Designing a minibinder against mouse-subfamily FAM185A

The surface that this binder covers is made mainly of beta strands and the loops beside them. It offers small polar side chains and patches of nonpolar surface, interspersed with charged groups. It belongs to isoform 2 of Protein FAM185A from Murinae, and the sequence used may be a single domain of that protein.

Target sequence: MFGRLPPCASRVRAGALVGALGARTCGSSGAQRQGSAPDDSGAGLARGALREWTLQVSPFGRLRARLPCHLAVRPLDPLAHPDGDRVQVAVCGVEHVARGLDSLQVKYDADRQEMAILSDDIDPQASVEVNAPVKFDLSIESSGSGSVKVQNIECDSCKIDTEQGTSILQSVKSQKLHVQTKGGDVICCGTVYGNIDIHASDKSVRLKCS

The binder is a helical miniprotein of 74 residues.

Starting design: GKEEEEKLKELLEIFYHERKFWAEEFKGMDKKEAYEILEENFDKLVKNNPEKFKDYSEEEKKALKKYFISLILQ

Folding the sequences together gives this model.
């Protein structure tokens, strides 16, 4: 696998590390923390999250995020929460990410109907995963190399600002869709509808055929 | 050694975390386009983690890049 390793040694080490990581996941404290829950985190929050929040919210509101790391936004599972009145937030990453989590603000302002997820100091290697009501408006700022992924959201306003990170929009319907980046790519997958305004370099916008 | 194995293990954990974020997004995409995007993302990963990559040669980083892309595009 790796060029500097001898072929046999790199295969053994890569295989051993994959096996050790797999065994650690299955038999380690990460597997114990996951418990015996079904594989529903594939539709929602990541397994082995460093920290999780579930907040009760209005089904109609907005998400405001400002982060220096990866952010993924997906709709709240309608089978698990048929009233559509929760936001679930998880932070994932390697162990040292946990030290910076005290700077992360995860708050719901009921008067403004605004879910805020804010940090300037969280480790850039973190990943924040959000399950939000499908009708939430989105205002997302991701600094540094943080990338943003938005999937299956139908809203009135979706605004995404990145610096060097990639914006991925998969099956997004919004009356206003504004994506701006200083040096990242913008990838639109599936059906993306709305009044679309994308500010990126000409070669940085990529459309994936549905 | 033991320290090199621990550094590689930590780096591979970062790669698996990145794979989770990128997972299904590049399946079905034109392979040339996917490679270009993932190469740029790997280069940004190196920029963000200079201490984790400082002991690797440019040839070794090239091999790590190929592994990273292969891991995500499985």
């Amino acid at each position: 696998m790796f060029g500097r390793l001898p072929p046999c040694a790199s295969r053994v080490r890569a295989g051993a590390l994959v096996g050790a990581l797999g065994a650690r996941t299955c038999g380690s404290s990460g597997a114990q923390r996951q418990g015996s829950a079904p594989d529903d985190s594939g539709a929602g929050l990541a397994r082995g999250a460093l920290r999780e929040w579930t907040l009760q919210v209005s089904p109609f509101g907005r998400l405001r995020a400002r982060l220096p790391c990866h952010l993924a936004v997906r709709p709240l599972d309608p089978l698990a929460h048929p009233d559509g009145d929760r936001v679930q937030v998880a932070v994932c990453g390697v162990e040292h990410v946990a030290r910076g989590l005290d700077s992360l603000q995860v708050k719901y302002d009921a008067d403004r109907q605004e879910m805020a997820i804010l940090s300037d100091d969280i480790d850039p290697q973190a990943s924040v995963e959000v399950n939000a009501p499908v009708k939430f408006d989105l205002s997302i700022e991701s600094s540094g190399s943080g990338s943003v992924k938005v999937q299956n959201i139908e809203c009135d306003s979706c605004k995404i600002d990145t610096e060097q990170g990639t914006s991925i929009l998969q099956s997004v319907k919004s009356q206003k869709l504004h994506v701006q980046t200083k040096g990242g790519d913008v990838i639109c997958c599936g059906t993306v509808y709305g009044n679309i305004d994308i500010h990126a370099s000409d070669k940085s916008v990529r459309l994936k055929c549905s | 050694g033991k320290e090199e194995e621990e550094k590689l293990k930590e780096l591979l954990e970062i790669f698996y975390h990145e794979r989770k974020f990128w997972a299904e997004e590049f399946k079905g995409m034109d392979k040339k386009e996917a490679y270009e995007i993932l190469e740029e993302n790997f280069d940004k990963l190196v920029k963000n983690n200079p201490e984790k990559f400082k002991d690797y040669s440019e040839e070794e980083k090239k091999a790590l890049k190929k592994y990273f892309i292969s891991l995500i595009l499985q």

All structures and binding outcomes here are computed predictions rather than measurements. Each round applies one or two mutations to the best design so far and compares the result with it.

Round 1. L45N appears highly detrimental to predicted binding. Binder L45, in helix 2, only grazes target Q125, yet with asparagine there the binder has no reliable placement. So small a contact hardly explains the loss, which suggests that the leucine supports the binder's own fold.

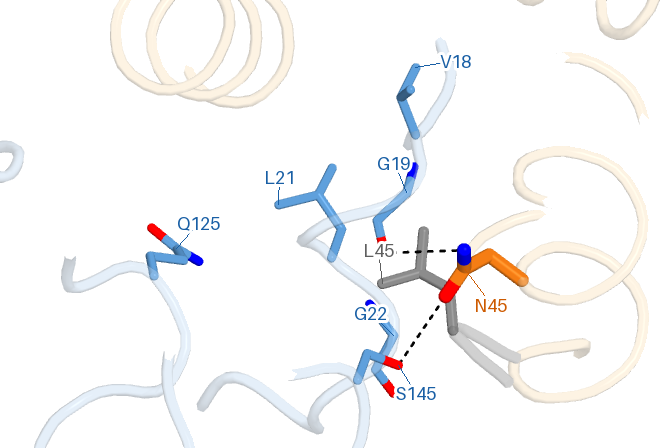
L45N near target L21, Q125 and S145, with the old side chain gray, the new one orange and target residues blue. The close-ups each come from a single predicted structure, whose polar contacts are dashed; the discussion ignores those that don't recur across predictions.

Round 2. The model says L45K greatly weakens the interface. Lysine replaces the same light touch on target Q125, and again no dependable complex emerges. Since a neutral polar residue and a charged one both fare badly, the position probably needs hydrophobic character.

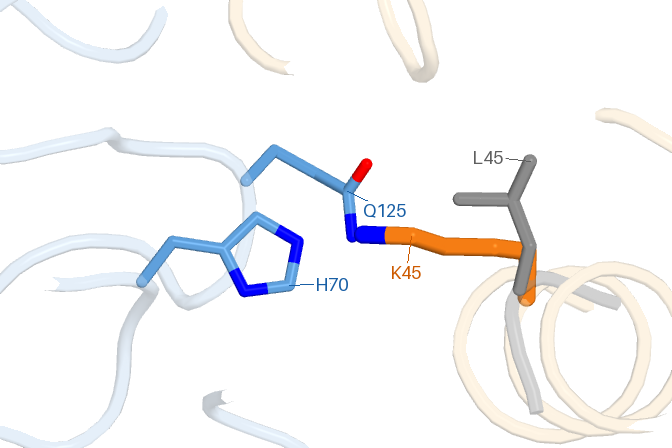
L45K laid onto the earlier pose, with target H70 and Q125.

Round 3. Relative to the best design so far, K20V weakens the predicted association. Binder K20, in helix 1, forms a salt bridge with target E129, whereas the valine variant has an uncertain position. Valine has neither the charge nor the reach of lysine, and its branched side chain suits helices less well; any of these could contribute.

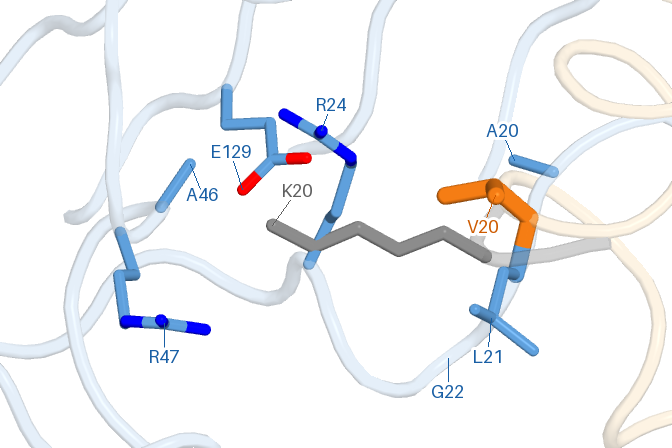
K20V with target R24, R47 and E129.

Round 4. Y56E appears very harmful to predicted binding. Binder Y56 lies in a loop with no lasting target contact, and the glutamate variant cannot be placed with confidence. The contacts do not explain this, although the aromatic ring may help hold the binder's helices together.

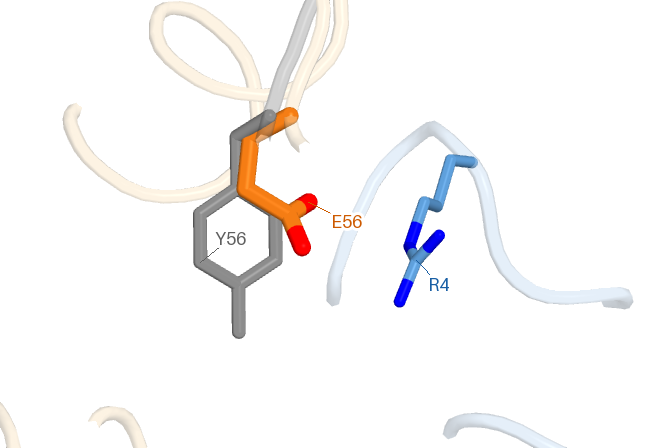
Y56E laid onto the earlier pose, with target R4.

Round 5. According to the model, L64D severely weakens the interface. Binder L64, in helix 4, also lacks a consistent target partner, yet aspartate leaves the docking unresolved. A likely cause is disruption of the binder's interior, where a charge would be costly to bury.

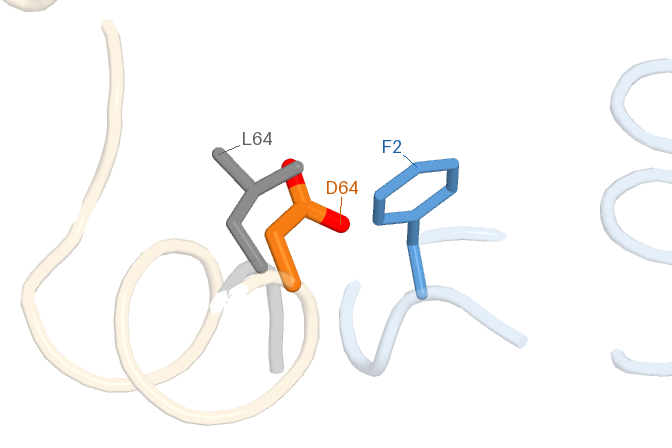
L64D laid onto the earlier pose, with target F2.

Round 6. Against the best design so far, H17S+E18F sharply weakens the computed association. In helix 1, binder H17 rests against target G93 and binder E18 hydrogen bonds to target H70. The variant has no trustworthy pose. Serine offers less packing surface and phenylalanine cannot make that hydrogen bond, but their effects cannot be separated here.

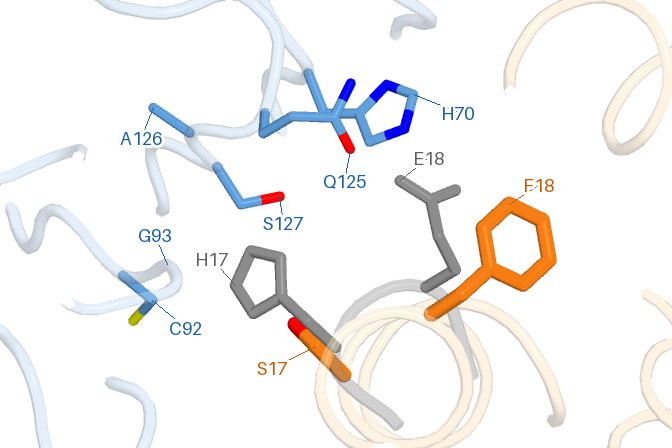
H17S+E18F laid onto the earlier pose, with target H70, G93 and S127.

Round 7. K9I appears strongly detrimental to modelled binding. Binder K9, in helix 1, lies against target L21 and close to the like charge of target R24. Isoleucine would seem to suit the leucine and remove a repulsion, but the binder loses its defined placement. The contacts leave this result unexplained.

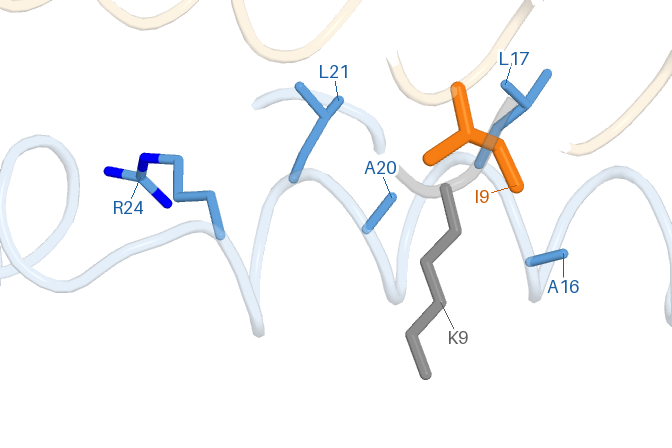
K9I with target L17, L21 and R24.

Round 8. The model says E24D strengthens the interface, and the mutation is carried forward. Binder E24, in the loop after helix 1, only brushes target K208. Aspartate keeps the charge on a side chain one carbon shorter and makes no persistent contact. The binder shifts on the target, so the benefit may come indirectly from the shape of the loop.

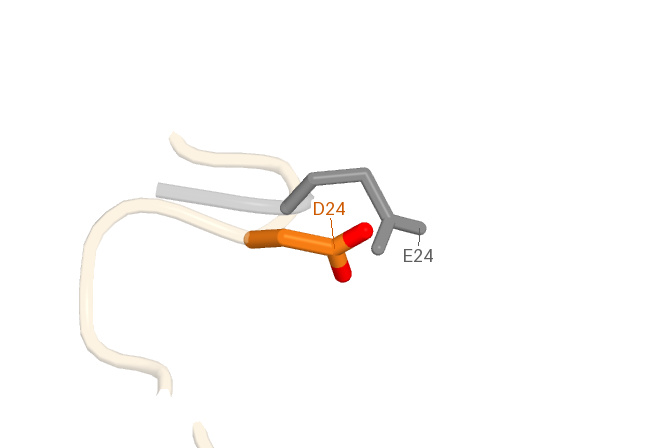
E24D, with no target residue near enough to be drawn.

Round 9. Relative to the best design so far, E40R+N48D strengthens the predicted association, and both helix 2 mutations are kept. Binder E40 sits near the like charge of target D185; arginine makes a salt bridge with it instead, though it lies close to positive target R206. Binder D48 retains the hydrogen bond that asparagine makes to target S145. As the pose adjusts, binder H17 trades a hydrogen bond to the target G93 backbone for bonds to target S127 and the Q125 backbone, and binder F21 gains target L71. Binder E33 and I37 lose their contacts with target R206. Turning repulsion into attraction is a plausible explanation, but neither mutation is tested alone.

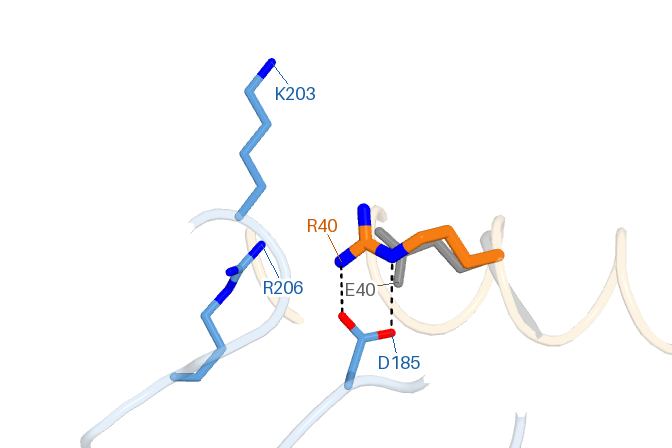
E40R with target D185, K203 and R206, the old binder laid onto the new pose.

Round 10. E13K appears inconsequential for predicted binding and is not retained. Binder E13, in helix 1, pairs with target R24 in the starting design, but by now it only skims target V94, as does lysine. The pose moves, giving up the new contacts of binder H17 and F21. In exchange, the backbone of binder D24 and E25 bonds to target K208, and binder I37 meets target R206. These changes may roughly cancel.

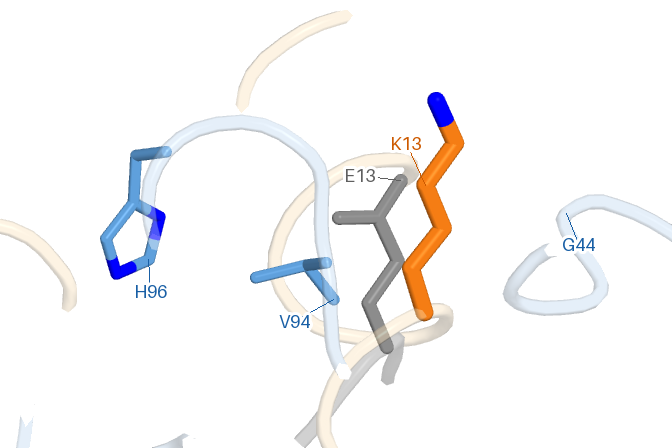
E13K with target G44, V94 and H96.

Round 11. In the model, F21Q greatly weakens the interface. Binder F21, in helix 1, nestles against target H70, L71, S147 and K149, and its backbone hydrogen bonds to that lysine. With glutamine, no convincing complex forms. A flexible polar side chain probably cannot replace a broad ring that spans several strand residues.

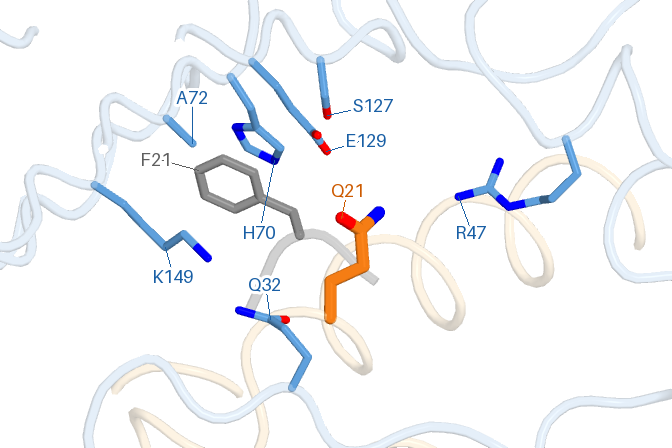
F21Q laid onto the earlier pose, with target H70, A72 and K149.

Round 12. Compared with the best design so far, E36Q+K52H markedly weakens the predicted association. Binder E36, in helix 2, forms a salt bridge with target R206, which glutamine scarcely contacts. Binder position 52, in helix 3, has no regular target partner before or after. The shifted pose also costs binder H17 its hydrogen bonds and binder W22 its contact with target K149. The lost salt bridge is the likelier cause, although K52H may contribute.

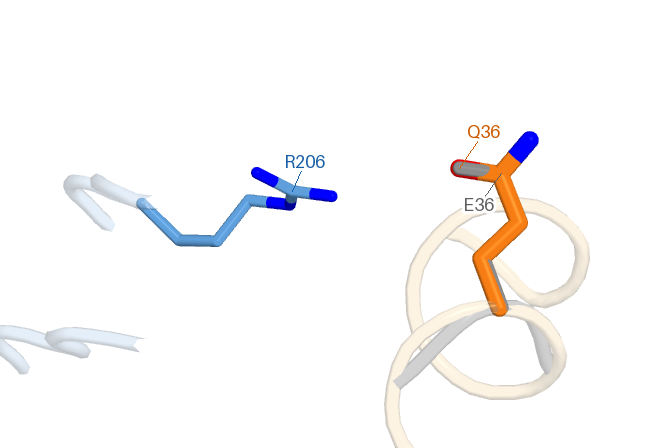
E36Q with target R206, the old binder laid onto the new pose.

Round 13. K44N appears beneficial to predicted binding and is carried forward. Binder K44, in helix 2, leans on target Q164 and hydrogen bonds to its backbone. Asparagine preserves that bond while settling against target S145, and a shift in pose returns binder I37 to target R206. The shorter amide may let the helix fit more closely against these target loops.

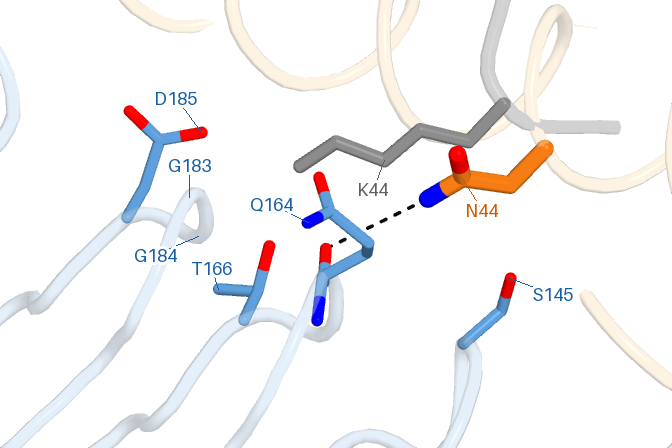
K44N with target S145, Q164 and T166.

Round 14. The model says E18N drastically weakens the interface. Binder E18 hydrogen bonds to target H70, and with asparagine the binder's position becomes uncertain. Asparagine can also form hydrogen bonds, so glutamate's length or charge seems to matter. This agrees with round 6, which also removes the glutamate.

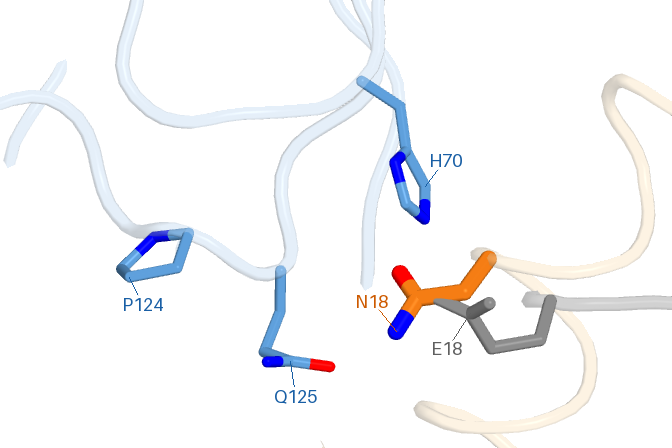
E18N laid onto the earlier pose, with target H70, P124 and Q125.

Round 15. Relative to the best design so far, L45I leaves the predicted association about the same, and leucine stays. Isoleucine gives up the faint contact with target Q125. Elsewhere, binder M29 parts from target K208, and binder K20 is no longer near the like charge of target R47. Read with rounds 1 and 2, this suggests that being nonpolar matters more at this position than touching the target.

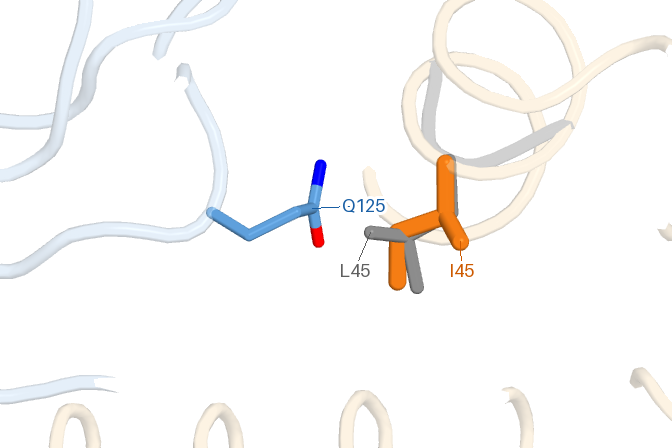
L45I with target Q125.

Round 16. W22F+K27E appears highly detrimental to computed binding. Phenylalanine at binder position 22, in helix 1, touches target S147, T166 and I168, as tryptophan does, while binder loop position 27 has no stable contact in either form. The binder moves, however, losing hydrogen bonds from its E25 to target Q151 and from its N41 to target T166. New helix 1 contacts with target L21 and Q125 evidently do not compensate.

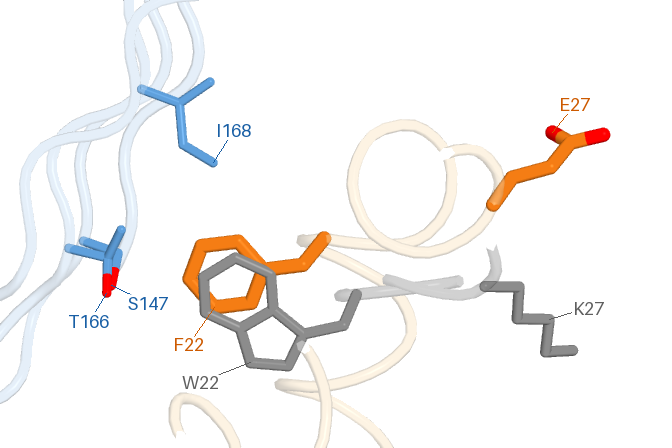
W22F+K27E with target S147, T166 and I168, the old binder laid onto the new pose.

Round 17. The model says W22F alone greatly weakens the interface, so a large loss does not require K27E. The smaller ring again keeps the same target neighbours while the pose shifts. Binder E25 loses its packing against target K149 and its bond to target Q151, although binder I14 and F21 gain contacts with target Q125 and V148, respectively. Tryptophan's bulk may hold the binder where nearby polar groups can meet their partners.

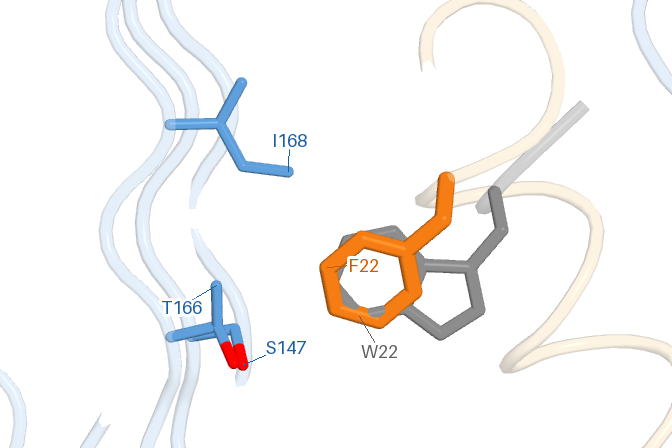
W22F with target S147, T166 and I168, the old binder laid onto the new pose.

Round 18. Against the best design so far, F21E+W22I severely weakens the predicted association. The two binder rings together cover the target strands from H70 and L71 across to T166 and I168, and without them no reliable pose is found. The mutations are not separated here, but the result matches the losses in rounds 11 and 17.

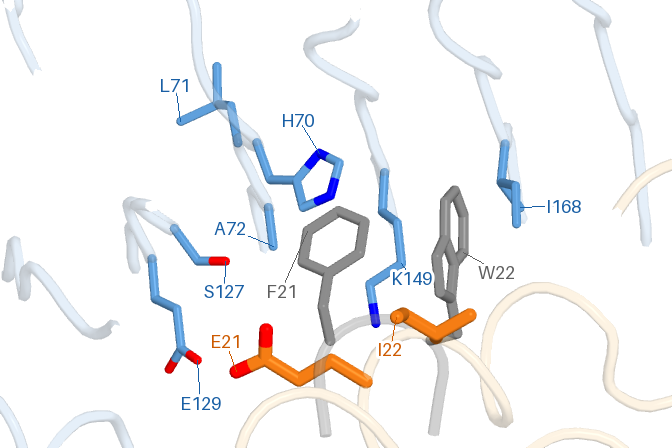
F21E+W22I laid onto the earlier pose, with target H70, L71, K149 and I168.

The best design overall is that of round 13, which carries E24D+E40R+K44N+N48D. Its interface is modelled with confidence, and its predicted binding is far better than that of the starting design.

Final design: GKEEEEKLKELLEIFYHERKFWADEFKGMDKKEAYEILERNFDNLVKDNPEKFKDYSEEEKKALKKYFISLILQ

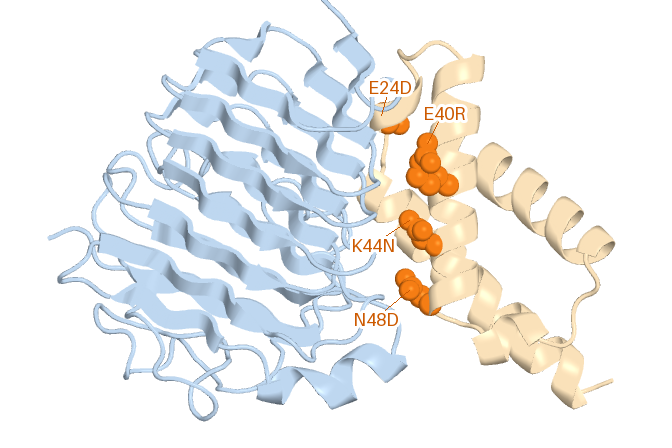
The whole final complex, with the target pale blue, the binder pale orange and side chains that differ from the start as orange spheres.

The predictions favor a binder that lays two aromatic side chains across the target's strands: F21 against target H70, L71, S147 and K149, and W22 against target S147, T166 and I168. Even phenylalanine is a poor substitute for that tryptophan. Polar contacts flank the rings, with binder E18 reaching target H70, binder H17 bonding to target S127, and binder E25 engaging target K149 and Q151. Of those three binder residues, only E18 is tested alone.

Along helix 2, the favored design matches the target's charges, with binder E36 opposite target R206 and binder R40 opposite target D185, though the evidence for both comes from paired mutations. Short polar side chains, binder N44 and D48, suit the target loops at Q164 and S145, and aspartate is preferred to glutamate at binder position 24.

The predictions argue against shrinking either ring, replacing binder E18 with a shorter amide, or exchanging binder K9 or K20 for a branched nonpolar residue. They also disfavor polar or charged replacements for binder L45 and acidic ones for binder Y56 and L64, residues that hardly meet the target but probably support the fold that presents the interface.